# Minibinder changes at the interface with a DUF1934 protein

The target is a DUF1934 domain-containing protein from Eubacteriales.

Target sequence: MKEKRIIKVTGLQKPINEETHEIELVTEGTCYEKNENLYIVYEESEISGMEGTTTTLKLEGEDKVVLSRYGTSASQMVFQESKRVNSFYDTLYGQFKMELITHHLDIQVDQDTKRGHIEIHYDLNITGLMESSNKLKIQLM

Starting binder: MEVIYSESGRRIKLILDEEDKKFQLEIFKYLVPYLLNIGAKNPLAKIGKVYVLLDEKGTLTIEGESKEDAEKVAREIREFLEEAKEAAKNQ

All structures and outcomes described here are computational predictions, and binding has not been measured.

## Helix 1 and the loop that follows

Mutant 1 carries F28->A + A40->F. In the starting binder, F28 of helix 1 lies against target Y89, T91, Y93, F96 and L129, while A40, in the following loop, grazes target M50, S73 and Y89. The pair is predicted to impair binding, and the binder cannot be placed reliably. Losing a ring from a largely hydrophobic patch is a plausible cause, as is crowding at position 40.

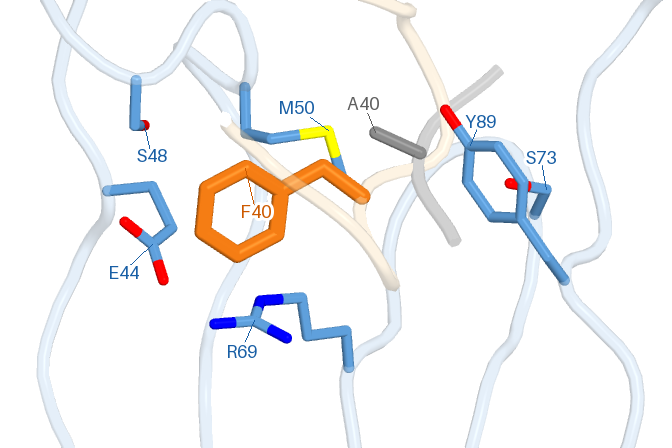
A40->F near target M50, R69, S73 and Y89, with the old side chain gray, the new one orange and target residues blue. The close-ups each come from a single predicted structure, whose polar contacts are dashed; a bond that most other predictions lack is treated as absent in the text.

Mutant 2, F28->Q + L44->Q, alters the same ring and a strand 3 leucine that brushes target I47, S48 and G49. Computed binding goes down, again without a dependable placement. A polar amide probably substitutes poorly for phenylalanine among aromatic neighbors, although L44->Q may contribute.

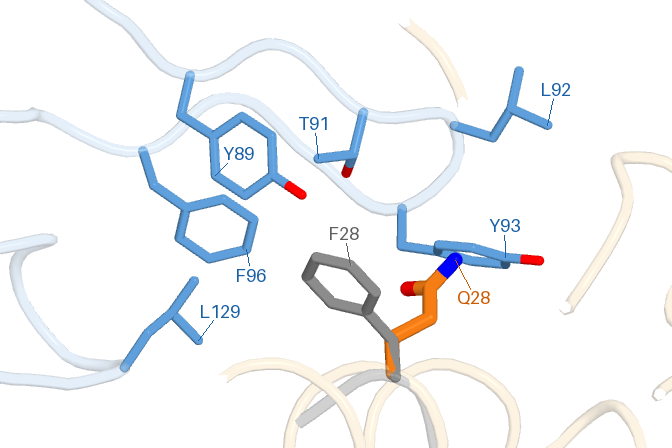
F28->Q, overlaid on the starting pose, near target Y89, Y93, F96 and L129.

Mutant 3 combines A40->P + Y51->S. A40 touches the target only lightly, and Y51, in strand 4, has no lasting contact. The modelled interface improves, making this the current lead. P40 rests against target M50 and S73, S51 stays out of contact, and the backbone of binder I38 gains a hydrogen bond to target Y89. A compact residue seems to fit position 40, but neither change can be credited alone.

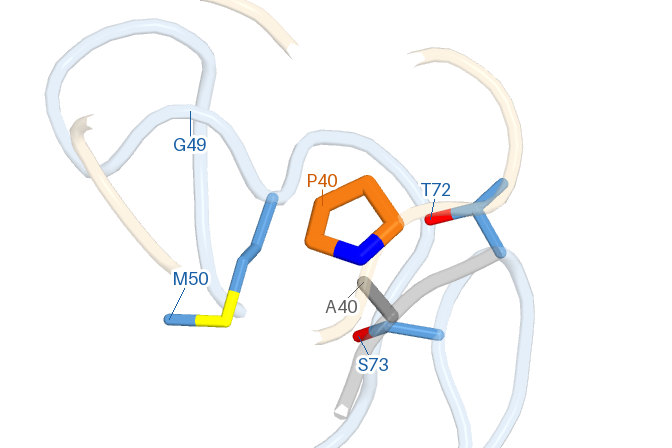
A40->P beside target G49, M50, T72 and S73.

Mutant 4 introduces I38->E + P40->Y + K41->W into the loop. I38 contacts target Y89 and I126, P40 meets M50 and S73, and K41 shares a backbone hydrogen bond with target T72. It is expected to be a much weaker binder than the current lead, and its position on the target is uncertain. A charge in a hydrophobic site and the added bulk could each be responsible.

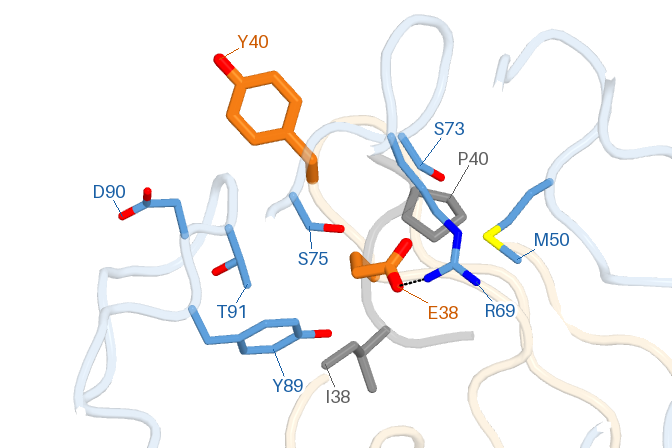
I38->E + P40->Y near target M50, R69, S73 and Y89.

## The center of the loop

Mutant 5 is L36->F + N37->D + I38->F. L36 touches target H21, S48 and G49; N37 contacts M50 and hydrogen-bonds to the S48 backbone; I38 lies against Y89 and I126. The set is predicted to be advantageous and becomes the current lead. F36 spreads across target G11, Q13, H21, E22 and I23, D37 forms a salt bridge with R69, and F38 adds M98, L124 and M130 to its neighbors. Broader packing and charge pairing probably both help.

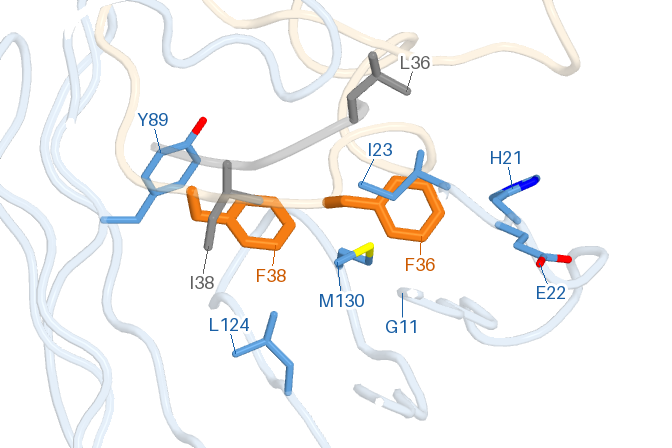
L36->F + I38->F among target G11, H21, I23, Y89, L124 and M130.

Mutant 6, Y34->M + F36->Q, replaces a tyrosine resting on target H21 and the ring covering the patch around target G11 and I23. The modelled interface deteriorates sharply. M34 still reaches H21, but Q36 retains only I23, which points to the lost phenylalanine as the likelier cause.

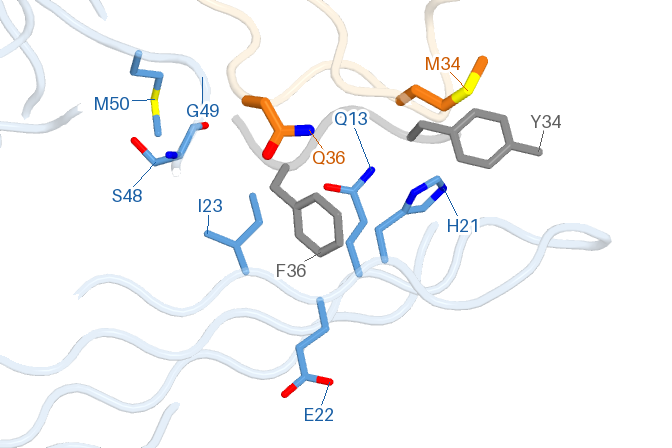
Y34->M + F36->Q near target Q13, H21, E22 and I23.

Mutant 7 pairs L25->M + F38->Y. L25, in helix 1, touches target Y93, and F38 sits among target Y89, M98, L124, I126 and M130. Computed binding goes down. M25 additionally reaches F96, while Y38 gains a hydrogen bond to Q13 and loses M98. The hydroxyl may suit this hydrophobic site poorly despite that bond, though its effect is not isolated.

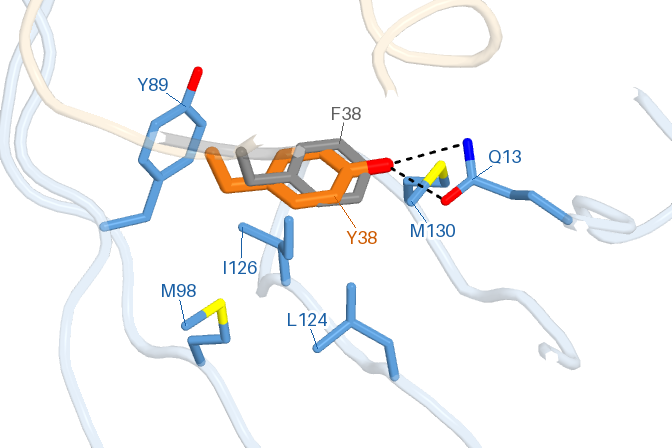
F38->Y among target Q13, Y89, M98, L124 and I126.

## Strand 3 and the adjoining loop

Mutant 8 makes the single change K46->R in strand 3, where the lysine contacts target I23. This is predicted to improve binding and is adopted into the current lead. R46 touches both I23 and I47, and binder L35 now meets target Y89. Arginine keeps a positive charge near target E46 and may pack slightly more broadly in this setting.

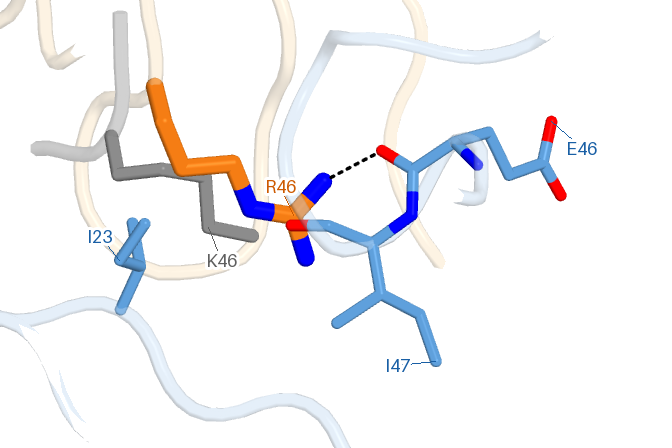
K46->R beside target I23, E46 and I47.

Mutant 9 carries Q24->E + P40->A. Q24 lies against target Y93 and hydrogen-bonds to it, and P40 contacts target S73. Both changes together are predicted to be tolerated, with no clear gain, so the current lead stands. E24 preserves the Y93 interactions. A40 makes only glancing contacts, but binder G39 gains a backbone hydrogen bond with target A74, perhaps offsetting small losses nearby.

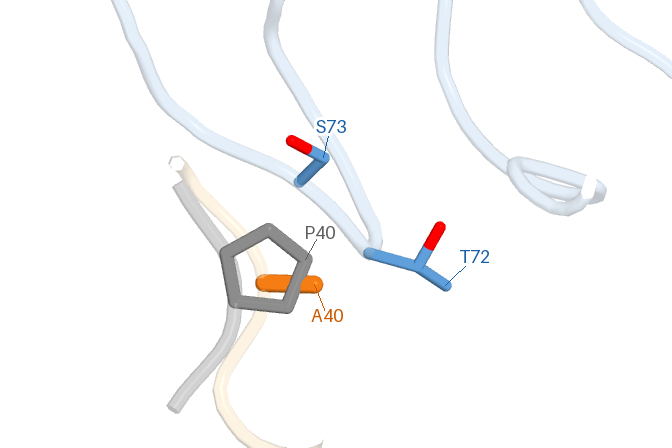
P40->A next to target T72 and S73.

Mutant 10 restores two starting residues, F36->L + D37->N. F36 covers the target's G11 and I23 patch, while D37 pairs with target R69 and hydrogen-bonds to S73 and S75. The result is expected to be a weaker binder. The binder settles differently, with L36 and N37 turning to target S48 and the salt bridge gone. F38 alone apparently cannot sustain the arrangement.

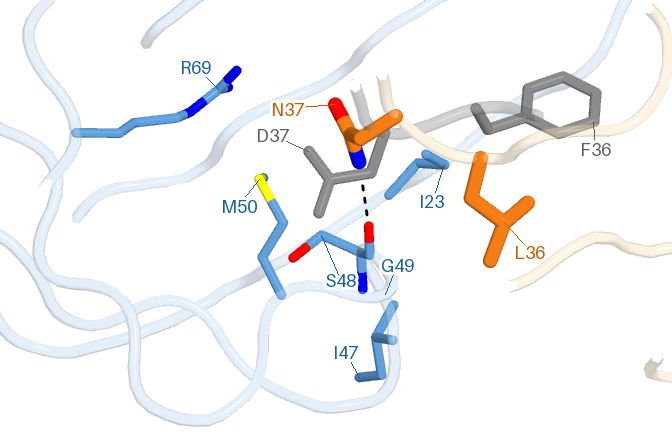
F36->L + D37->N near target I23, S48, M50 and R69, with the earlier binder overlaid on the new pose.

Mutant 11 has P40->A alone, removing the proline that rests on target S73. Computed binding is essentially unchanged, and the current lead is kept. A40 skims target T72 and S73, and the backbone bond between binder G39 and target A74 reappears. Proline therefore seems dispensable here.

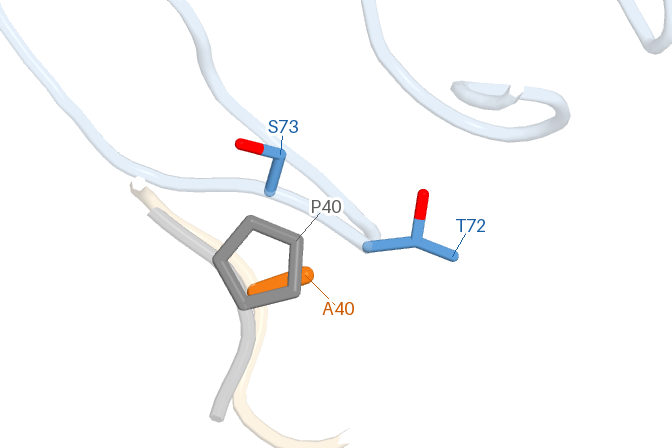
P40->A beside target T72 and S73.

## Helix 1, the loop and the flanking strands

Mutant 12 is F28->A + E56->M. F28 contacts target Y89, T91, Y93 and L129, and E56, in another loop, touches target L92. The pair is predicted to be highly damaging, leaving no trustworthy model of the complex. The same loss of placement in the earlier F28 mutants suggests that this ring anchors the helix.

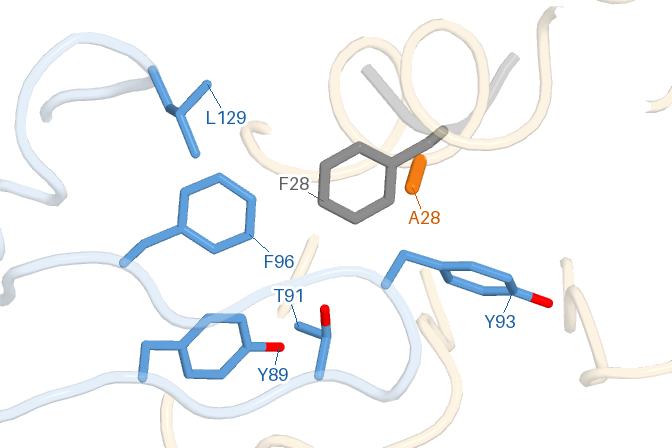
F28->A facing target Y89, T91, Y93, F96 and L129.

Mutant 13, R46->I, replaces the arginine lying against target I23 and I47. Computed binding goes down steeply. I46 keeps I23 but loses I47. A short, branched, neutral side chain presumably lacks both the reach and the charge that suit the surroundings of target E46.

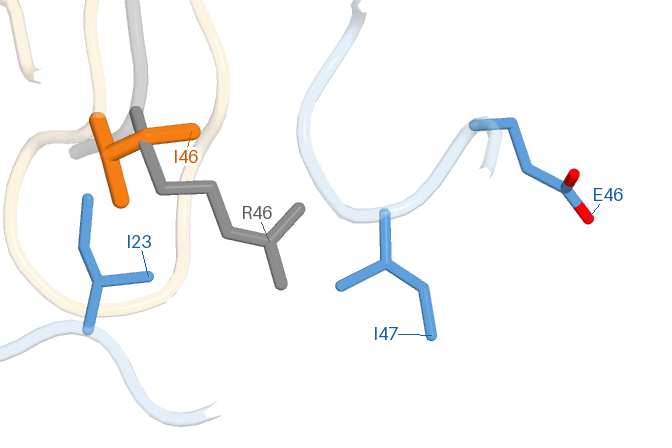
R46->I near target I23, E46 and I47.

Mutant 14, F36->L + F38->I, exchanges the ring on the target's G11 and I23 patch and the ring among target Y89, M98, L124 and I126. These changes are predicted to impair binding severely. L36 reaches only I23 and S48, and I38 loses M98 and L124. With D37 still present, the result suggests that smaller aliphatic side chains cannot stand in for the pair of rings.

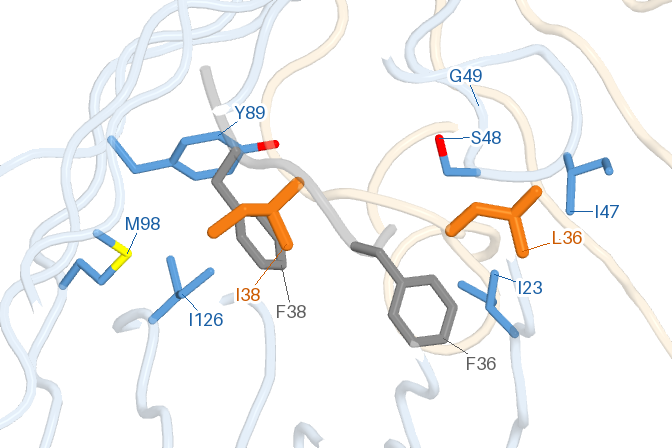
F36->L + F38->I near target I23, S48, Y89, M98 and I126.

Mutant 15 combines L25->F + L44->R, at residues that touch target Y93 and G49, respectively. It is expected to be a stronger binder and takes over as the current lead. F25 extends from Y93 to F96 and L129, while R44 simply keeps G49. Fuller coverage of the aromatic patch is the more visible explanation, but arginine may also contribute.

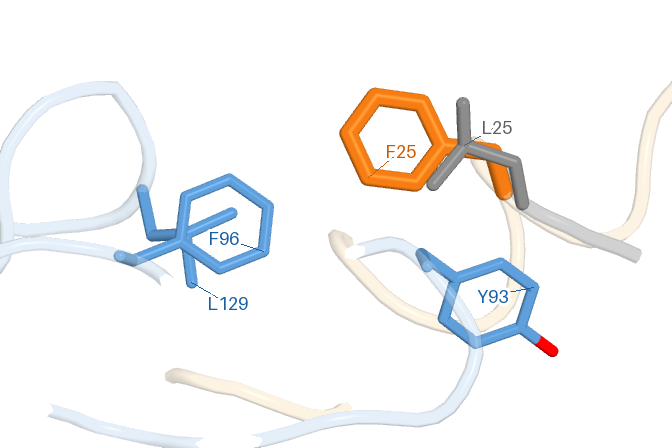
L25->F against target Y93, F96 and L129.

Mutant 16 introduces F28->K + F36->Q. F28 rests on the target's Y89 and Y93 patch; F36 covers the G11 and I23 patch and hydrogen-bonds through its backbone to target R69. The modelled interface deteriorates drastically, and the binder has no well-defined position. Polar replacements probably undermine both packing sites at once.

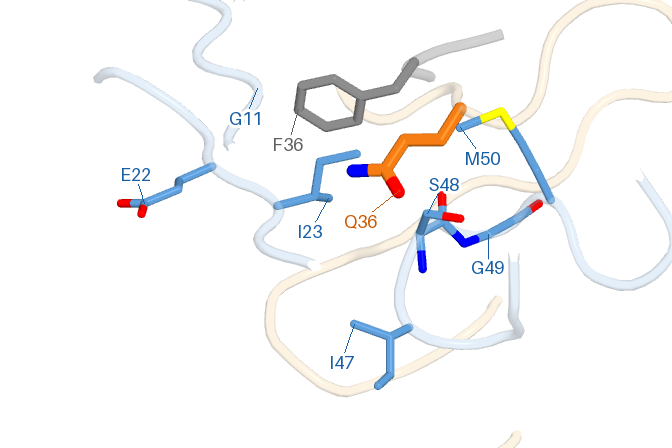
F36->Q, overlaid on the current lead's pose, near target G11, E22 and I23.

Mutant 17 carries K29->Y + D37->N. K29 touches target L129, and D37 contacts target M50, pairs with R69 and hydrogen-bonds to S73 and S75. A large drop in binding is predicted. Y29 keeps L129, and N37 hydrogen-bonds to R69, S73 and S75 but cannot form a salt bridge. The missing charge is a likely cause, although binder F25 and F38 also lose some packing and Y29 may share the blame.

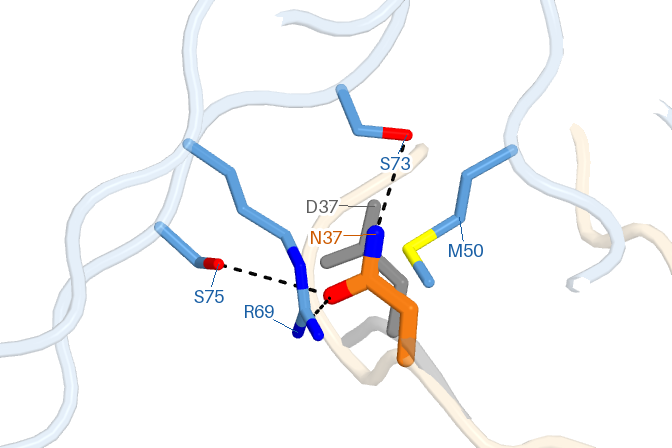
D37->N among target M50, R69, S73 and S75.

Mutant 18 is P40->A + R46->K. P40 contacts target S73, while R46 lies against target I23 and I47 and hydrogen-bonds to the backbone of target E46 and I47. Computed binding goes up, and both changes enter the current lead. A40 keeps S73, binder G39 bonds to the target A74 backbone, and K46 touches I23 and G49 while keeping the bond to E46. The contacts do not explain why lysine now fares well after arginine's earlier advantage; the accompanying changes may matter.

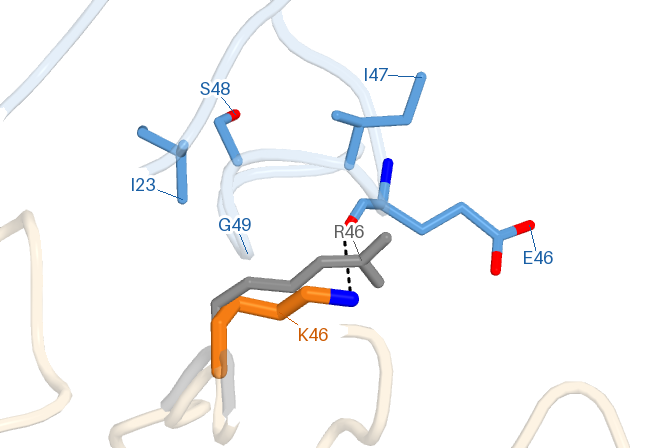
R46->K beside target I23, E46, I47 and G49.

## What the target favors

Mutant 18 is the best design overall, with a confidently modelled interface and far better predicted binding than the start. Its net changes are L25->F + L36->F + N37->D + I38->F + L44->R + Y51->S.

Final binder: MEVIYSESGRRIKLILDEEDKKFQFEIFKYLVPYLFDFGAKNPRAKIGKVSVLLDEKGTLTIEGESKEDAEKVAREIREFLEEAKEAAKNQ

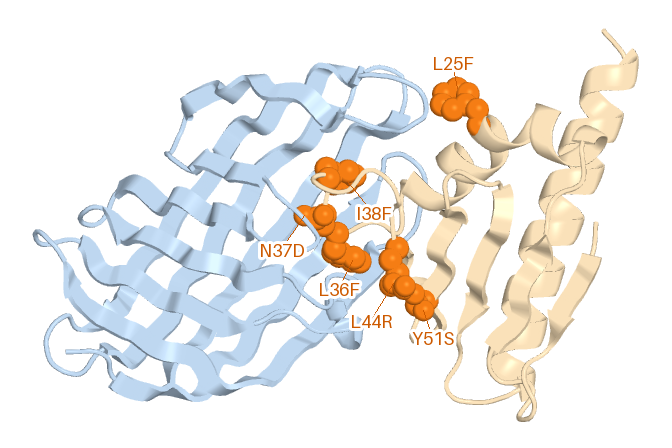
The final complex, with the target pale blue, the binder pale orange and side chains that differ from the start as orange spheres.

The predictions favor phenylalanine at three target surfaces. Binder F25 and F28 cover the patch around target Y93 and L129, F36 lies over target G11, H21 and I23, and F38 fits among target Y89, M98, L124 and I126. Between the loop rings, position 37 is best served by an aspartate that pairs with target R69. Position 46 favors a long, positive side chain, lysine or arginine, near target E46, and position 40 accepts alanine or proline.

The models argue against small or polar residues at 28 and 36, isoleucine at 46, and loss of the charge at 37. Aliphatic or polar replacements at 38 and large rings at 40 also appear only in mutants predicted to bind less well. Apart from isoleucine at 46, these warnings rest on combined changes, so the cost of each individual substitution remains an inference.